# Mutating a nanobody against ribonuclease P protein component 3

Target sequence: MKRLFVDLHLCPPMNQIEKVRSLVEKSAELGYNAVGLTLPIKMKKENIDIIRKICEDLGLDFVTRIDLAPKRAKELLNILKRIRRKFEVIAVQCNTKEVAIQAAKDRRVDLLLFSLNNPKRHFFSASEASLASEKNSALEINLAPLLYLGGAARIRLMKILRRDVLIARKFGVPIVLSSGCDSPHLLRKPEDYAFLAYLIGLDPYVARESLSSNPMEIIKRNRKKLSPNYVCPGVYIVKRGEDC

Starting nanobody: QVQLQESGGGLVQPGGSLRLSCAASGFTVSSKAMGWFRQAPGKEREFVAASSAETDITNYADSVKGRFTISTDNAKNTVYLQMNSLNSGDTAVYYCAARKGSIFVSSTPEAYAYWGQGTQVTVSS

The two are predicted to dock like this:
């Protein structure tokens, strides 16, 4: 059976529908089956439905995503309390150690992102990895920077990512690979992204899981939890009647 | 302390069936993604089957799909591998494994944190 590929991190300007269309059209052309688009915290349902229709017409499963960049752990907790059920996927940009630890241990956080610009602010370590592996969050690695950086900057990026891959492997942290870009020319076929992942130390089988089953399993779990029949793990509201 | 103990291996004729059991202690089987792997002499450990109760996902290696079934009994805190239509290529030591988390199933052994001691399955004519 054909493997289903996912790019959970498309970042178009959401107020420019033709840029949204161009990016999702390119994703469909490249062989992705599901795409996550980063949404603003408030967006009219009407506008979300337009994007869903565009994706459906292309045969894409549209996944709602929000990226949070809180400065403090308490801010993260307050935001999650308000918005967890409004988005299918929640990612946290871990720009402080305090947030990195809180995000990694919180079951409501699906994806952990870390700064690649400043090694002193790169907070993915054994502590975060141990928590993430137990609490079902994944390390997300955006691959577009490997395409647009060159020379020494690309080499430094690869060293950071190779370290993160080794830590994730040691602690059994799931990895999600995604584009993380706003422009179609940085998108690549799943196999091309898997090759980039090989260059940063992902085993080819892990790279394919990171582009397919890992993001799909996040989507499936969260859609189950957001279902109106869902109560808690293993418990569903069953309608009593003759059609049961 | 997390522990996994396999049982139910043995000698079986081609076309026969076996059911392997993996008794878990120190955690509930529904709280972790669970897997079965196998290793033949001189070969690397290979994926057989995995499941997550939280997502209801089950995965099987292509070589066993349709012949093997992974299942759980929460009351006994036990994971099973029902193996039907066995052939000589199924001869191996079978290992039960668990991840730290409950969602992500994986076909890579390195993703699994906890391992049993293994049980031998031998299919001979």
């Amino acid at each position: 059976m054909k493997r289903l590929f996912v790019d959970l991190h498309l970042c178009p300007p959401m107020n420019q529908i033709e840029k949204v269309r161009s990016l999702v059209e390119k994703s469909a052309e490249l062989g992705y089956n599901a795409v996550g688009l980063t949404l603003p915290i408030k967006m009219k349902k009407e506008n979300i439905d337009i994007i869903r229709k565009i994706c459906e017409d292309l045969g894409l499963d549209f996944v709602t995503r929000i990226d949070l960049a809180p400065k403090r752990a308490k801010e993260l907790l307050n935001i999650l309390k308000r918005i967890r059920r409004k988005f299918e996927v929640i990612a946290v940009q871990c720009n402080t150690k305090e947030v990195a630890i809180q995000a990694a241990k919180d079951r409501r956080v699906d994806l952990l992102l870390f700064s690649l610009n400043n090694p002193k602010r790169h907070f993915f370590s054994a502590s975060e990895a141990s928590l993430a592996s137990e609490k079902n969050s994944a390390l997300e690695i955006n691959l577009a920077p490997l395409l647009y950086l060159g020379g020494a900057a690309r080499i430094r990026l690869m060293k950071i990512l190779r370290r993160d891959v080794l830590i994730a492997r040691k602690f059994g942290v799931p990895i999600v690979l995604s584009s993380g870009c706003d422009s179609p020319h940085l998108l690549r076929k799943p196999e091309d992204y898997a090759f980039l992942a090989y260059l940063i130390g992902l085993d080819p089988y892990v790279a394919r899981e990171s582009l397919s089953s890992n993001p799909m399993e996040i989507i499936k779990r969260n859609r189950k939890k957001l279902s109106p029949n869902y109560v808690c793990p293993g418990v569903y509201i069953v309608k009593r009647g003759e059609d049961c | 302390q997390v522990q996994l103990q396999e049982s139910g291996g043995g000698l079986v004729q081609p076309g026969g069936s076996l059911r392997l059991s993996c008794a878990a202690s120190g955690f509930t089987v529904s709280s972790k993604a669970m897997g079965w792997f196998r290793q033949a002499p001189g070969k690397e450990r290979e994926f057989v089957a995995a499941s997550s109760a939280e997502t209801d996902i089950t995965n099987y290696a292509d070589s066993v799909k349709g012949r093997f079934t992974i299942s759980t009994d929460n009351a006994k805190n036990t994971v099973y591998l029902q193996m039907n239509s066995l052939n000589s290529g199924d001869t191996a030591v079978y290992y039960c494994a668990a991840r730290k988390g409950s969602i992500f199933v994986s076909s890579t052994p390195e993703a699994y944190a906890y391992w049993g001691q293994g049980t031998q399955v031998t299919v001979s004519s």

The target is ribonuclease P protein component 3 from a Candidatus Bathyarchaeota archaeon. The site is mostly helical, spanning target Tyr205 to Lys225 along with residues around Asn136 and Pro174. Numbering is sequential along each chain and follows no antibody scheme.

Every structure and effect on binding here is computed, not measured. Each candidate is made from and compared with the working design, the best so far.

## Candidate 1

What happens on mutating Thr55 to Asp in the binder's CDR2?

Result: The mutation is computed to be about neutral and is not kept. Thr55 rests against target Arg221, whereas Asp55 lies against target Lys220 and the like-charged Glu217. Gains and losses, including some in CDR3, may cancel.

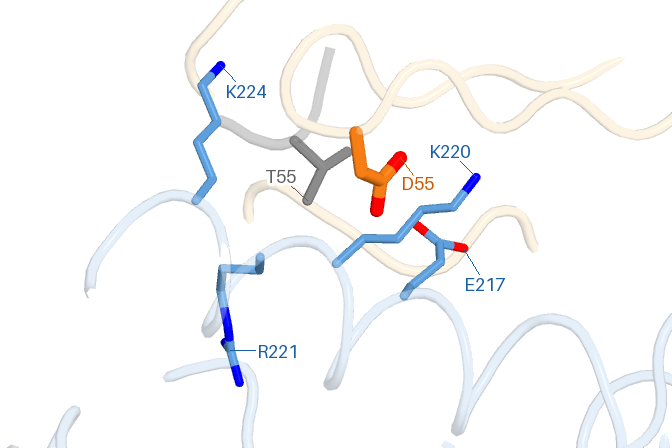
Thr55 to Asp near target Glu217, Lys220 and Arg221, with the old side chain gray, the new one orange and target residues blue. Each close-up shows one of several predicted models, with close polar atoms joined by dashes; the text follows the consensus of the predictions, so the two can differ.

## Candidate 2

How does Ser102 to Phe in CDR3 fare?

Result: It is computed to be unfavorable. The ring touches target Ala132, Ser133, Asn136 and Pro174, but serine's hydrogen bonds to Asn136 disappear. The pose shifts and binder Glu54 loses its salt bridge to target Arg221, costs the new packing apparently cannot repay.

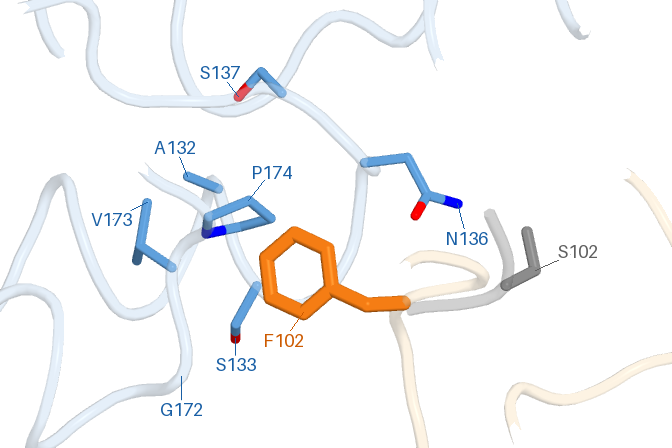
Ser102 to Phe near target Ser133, Asn136 and Pro174.

## Candidate 3

What follows from Asp56 to Gly in CDR2?

Result: The change is computed to be unfavorable. Aspartate forms a salt bridge with target Lys224, while glycine makes no lasting contact. The lost charge pair is the likely cause.

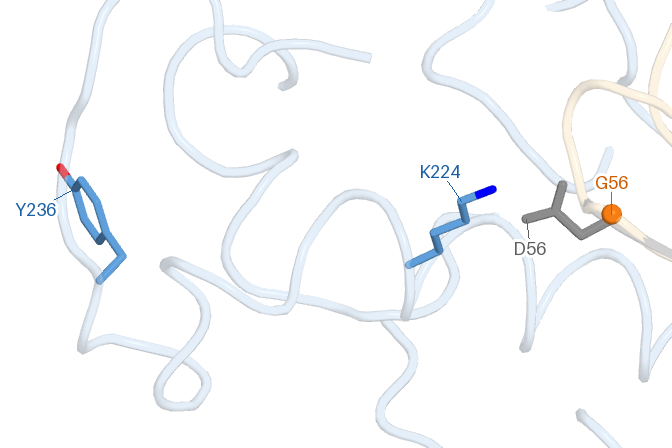
Asp56 to Gly near target Lys224 and Tyr236.

## Candidate 4

What if CDR3 takes Gly101 to Asn, Ile103 to Phe and Val105 to Thr together?

Result: The set is computed to be favorable and becomes the working design. Asn101 hydrogen-bonds to the backbone of target Ser133, as glycine did. Position 103 keeps target Arg221 but leaves Asn136, and position 105 retains its backbone bond to target Glu217.

The pose shifts, and binder Ser52 and Thr55 gain hydrogen bonds to Glu217 while binder Glu54 and Asp56 lose their salt bridges. No single mutation can be credited.

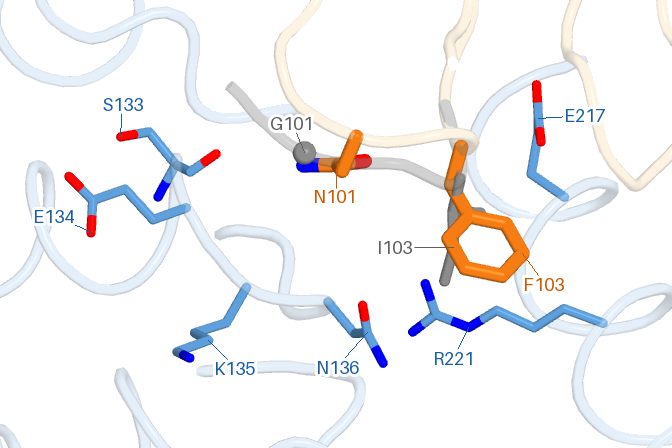
Ile103 to Phe and Gly101 to Asn near target Ser133, Asn136 and Arg221.

## Candidate 5

What does Phe103 to Pro do in CDR3?

Result: It is computed to be strongly unfavorable. Phe103 leans on target Arg221, but with proline the nanobody cannot be placed reliably. Proline may restrict the loop's backbone too much.

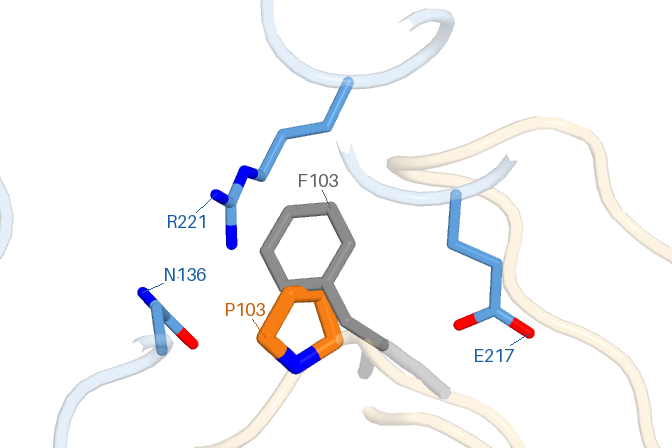
Phe103 to Pro near target Asn136, Glu217 and Arg221.

## Candidate 6

How does the design respond to Thr105 to Lys in CDR3?

Result: Lysine is computed to be highly unfavorable. The backbone hydrogen bond to target Glu217 gives way to a bond with target Ser213, which binder Asn59 loses as a partner. A long, charged chain may fit poorly where valine and threonine sit comfortably.

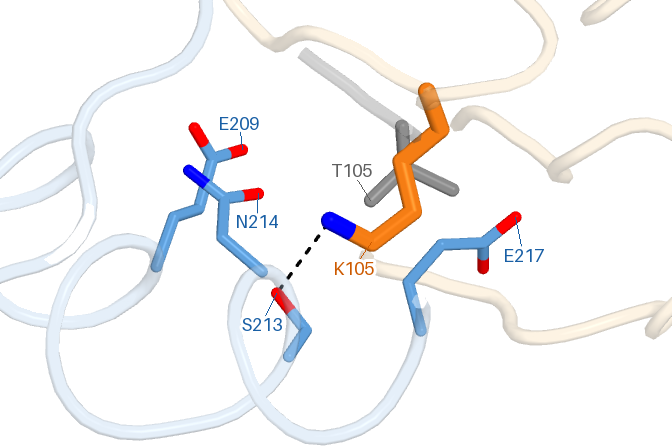
Thr105 to Lys near target Ser213, Asn214 and Glu217.

## Candidate 7

What comes of Ile57 to Val in CDR2, with Arg99 to Leu and Phe104 to Asn in CDR3?

Result: Together they are computed to be strongly unfavorable, and no dependable pose emerges. In the working design, Ile57 lies along the target helix from Ser213 to Lys220, Arg99 bonds to the backbone of target Gly172, and Phe104 covers target Pro174 and Ile218. Lost nonpolar packing is a plausible cause, though the mutations cannot be separated.

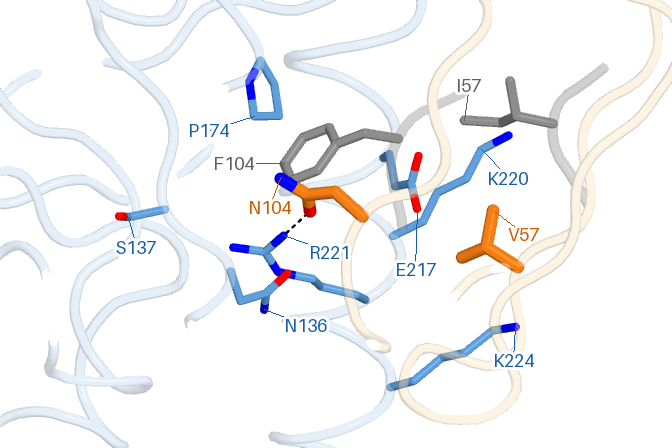
Phe104 to Asn and Ile57 to Val near target Pro174, Glu217 and Lys220.

## Candidate 8

What is the effect of Ser107 to Met in CDR3?

Result: It is computed to be unfavorable by a wide margin. Methionine still touches target Tyr205 and Glu209 but loses serine's side-chain and backbone hydrogen bonds to Glu209. That carboxylate seems to prefer a small hydroxyl partner.

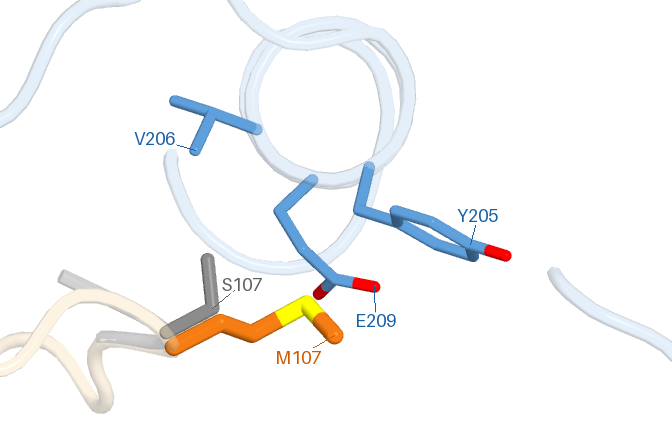
Ser107 to Met near target Tyr205, Val206 and Glu209.

## Candidate 9

How do Thr55 to His in CDR2, and Phe103 to Asp and Phe104 to His in CDR3, work together?

Result: The combination is computed to be strongly unfavorable. His55 touches target Arg221 and gives up threonine's bond to Glu217. Asp103 gains salt bridges to target Arg107 and Lys225, while His104 bonds to target Asn214 and Glu217 but leaves Ile218. Binder Ser52 also loses its bond to Glu217. The new polar contacts probably cannot replace those displaced.

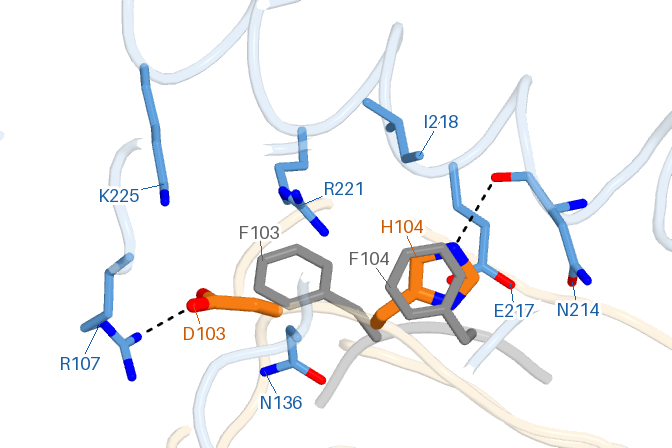
Phe104 to His and Phe103 to Asp near target Arg107, Asn214, Glu217 and Lys225.

## Candidate 10

What if Phe103 to Pro, Thr105 to Pro and Ser107 to Pro are combined in CDR3?

Result: This is computed to be highly unfavorable, with no trustworthy pose. Positions 105 and 107 ordinarily make backbone hydrogen bonds to target Glu217 and Glu209. Proline lacks an amide hydrogen and may also distort the loop, and Pro103 alone already carries a large penalty.

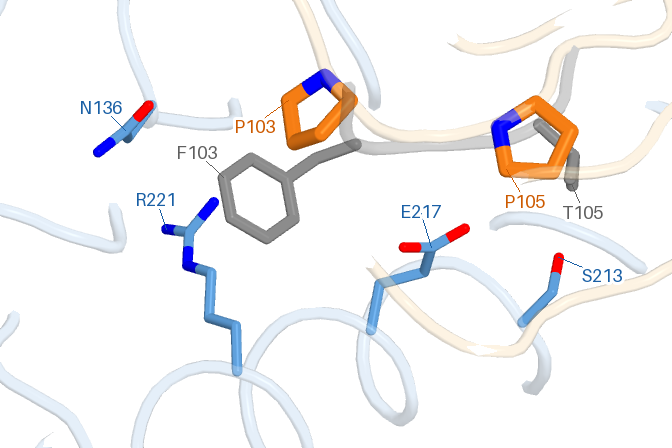
Phe103 to Pro and Thr105 to Pro, laid onto the earlier pose, near target Ser213, Glu217 and Arg221.

## Candidate 11

How does Ser52 to Asp in CDR2 turn out?

Result: Aspartate is computed to be strongly unfavorable. Serine's hydrogen bond to target Glu217 is replaced by a close approach of two negative charges, which probably repel. Binder Phe104 also loses its backbone bond to that glutamate.

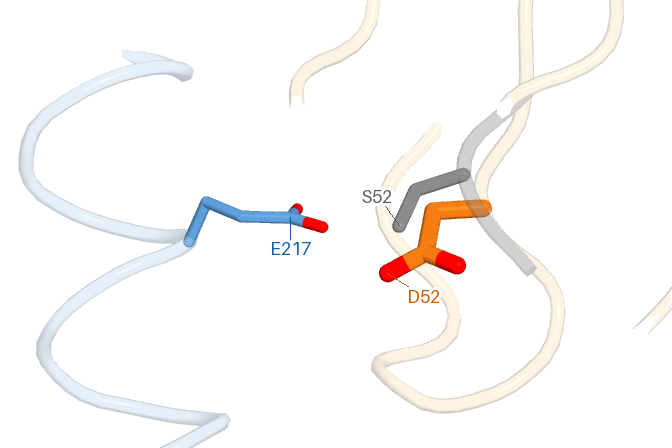
Ser52 to Asp near target Glu217.

## Candidate 12

What does Arg99 to Lys do in CDR3?

Result: The swap is computed to be roughly neutral, and arginine stays. Lysine drops the bond to the backbone of target Gly172 and finds no stable partner. Either that bond matters little, or a new one from binder Asn101 to the backbone of target Lys135 compensates.

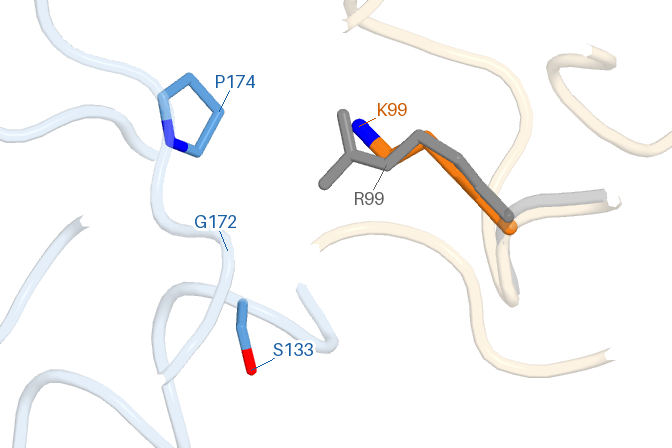
Arg99 to Lys near target Ser133, Gly172 and Pro174.

## Candidate 13

What follows from Phe103 to Gly in CDR3?

Result: Glycine is computed to be favorable and enters the working design. The ring's contact with target Arg221 goes, and glycine only grazes target Asn136 and Glu217. The contacts do not explain the gain, though the contrast with proline suggests that backbone freedom helps.

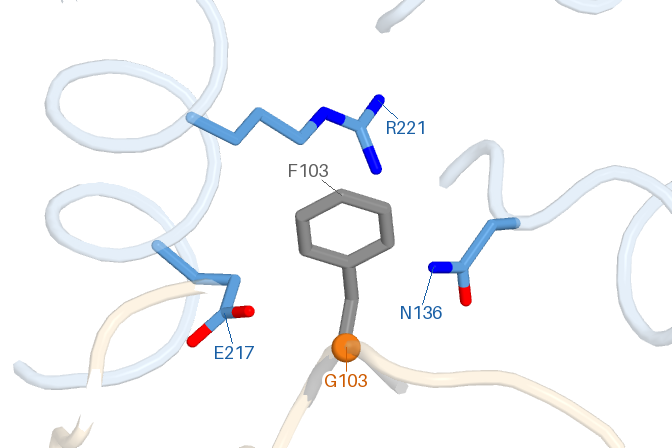
Phe103 to Gly near target Asn136, Glu217 and Arg221.

## Candidate 14

What comes of Glu54 to Tyr in CDR2, with Thr105 to Val and Thr108 to Leu in CDR3?

Result: The trio is computed to be favorable and is carried forward. Tyr54 removes a negative charge near target Glu217, lies against target Arg221 and Lys224, and makes a backbone hydrogen bond to Lys224. Leu108 packs against target Arg169 and Val206, which threonine only brushed, while position 105 remains in light contact. Reduced repulsion and added packing may both contribute, but neither is isolated.

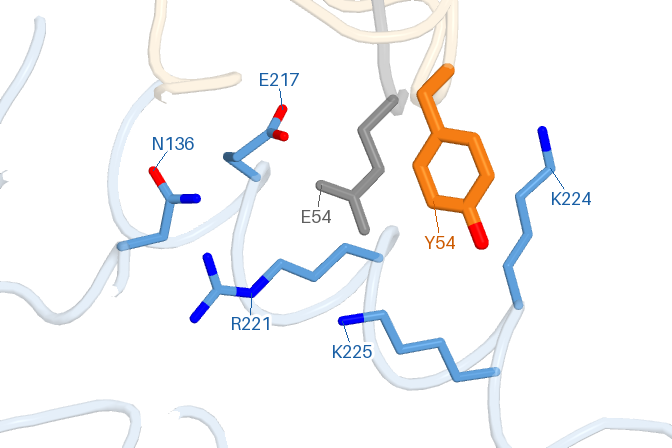
Glu54 to Tyr near target Glu217, Arg221 and Lys224.

## Candidate 15

How does Thr55 to Asp in CDR2 fare alongside Asn101 to His and Ser102 to His in CDR3?

Result: The set is computed to be strongly unfavorable, and the pose becomes uncertain. Thr55 had hydrogen-bonded to target Glu217, and Asn101 and Ser102 to target Asn136, so all these bonds are at risk. Asp55 was tolerated in candidate 1, but that was before Thr55 gained its bond.

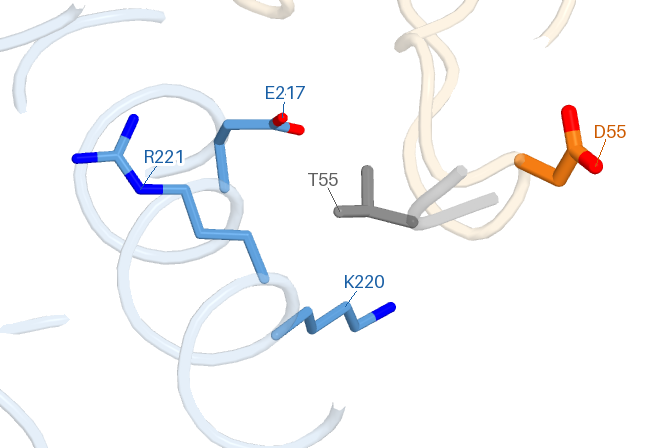
Thr55 to Asp, laid onto the earlier pose, near target Glu217, Lys220 and Arg221.

## Candidate 16

What is the effect of Phe104 to Arg in CDR3?

Result: Arginine is computed to be highly unfavorable, leaving no reliable placement. Phenylalanine nestles among target Asn136, Pro174, Asn214, Glu217, Ile218 and Arg221. This partly nonpolar patch probably cannot accommodate a buried positive charge.

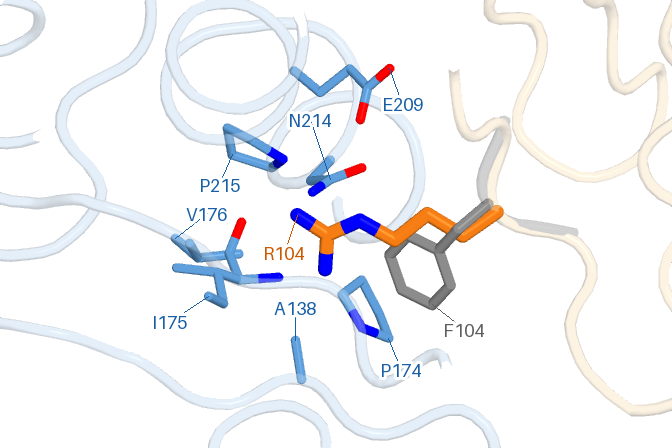
Phe104 to Arg, laid onto the earlier pose, near target Pro174, Val176 and Asn214.

## Candidate 17

What if Ile57 to Trp in CDR2 joins Ser102 to Tyr and Leu108 to Gln in CDR3?

Result: They are computed to be strongly unfavorable, with no settled pose. Ile57 had fitted against target Met216 and its helix neighbors, Ser102 had bonded to target Asn136, and Leu108 had covered target Arg169 and Val206. The rings may crowd the interface and glutamine may pack less well, but their shares are unknown.

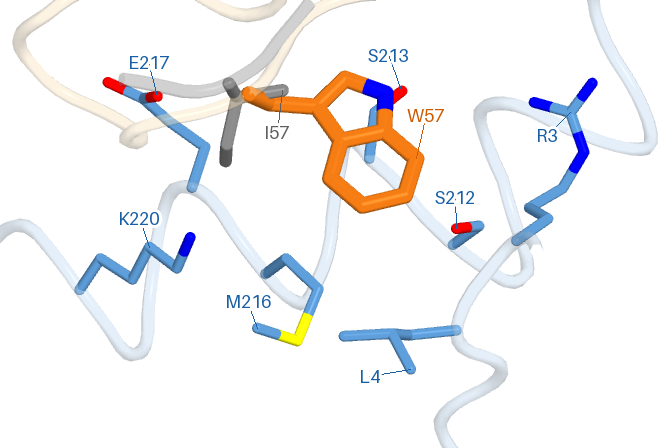
Ile57 to Trp, laid onto the earlier pose, near target Ser213, Met216 and Lys220.

## The final design and what the target wants

The best design is candidate 14: QVQLQESGGGLVQPGGSLRLSCAASGFTVSSKAMGWFRQAPGKEREFVAASSAYTDITNYADSVKGRFTISTDNAKNTVYLQMNSLNSGDTAVYYCAARKNSGFVSSLPEAYAYWGQGTQVTVSS

It carries Glu54 to Tyr, Gly101 to Asn, Ile103 to Gly and Thr108 to Leu, with position 105 back at valine. It is predicted to bind far better than the starting nanobody, with a confidently modelled interface.

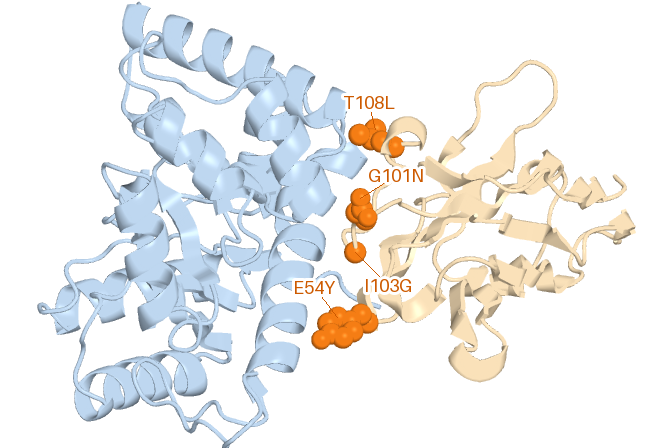
The final complex, with the target pale blue, the binder pale orange and side chains that differ from the start as orange spheres.

The predictions favor small hydroxyl side chains facing the target's polar groups: binder Ser52 and Thr55 at target Glu217, Ser107 at target Glu209, and Ser102 at target Asn136. They also favor nonpolar packing, chiefly binder Phe104 against target Pro174 and Ile218. Binder Ile57, Tyr54 and Leu108 add packing, although the evidence for them comes only from combined mutations. In CDR3, position 103 does best as a flexible glycine, position 105 suits compact valine or threonine, and position 99 accepts arginine or lysine.

The predictions disfavor proline at binder position 103, an acid at 52, long positive side chains at 104 or 105, and bulky replacements for the serines at 102 and 107.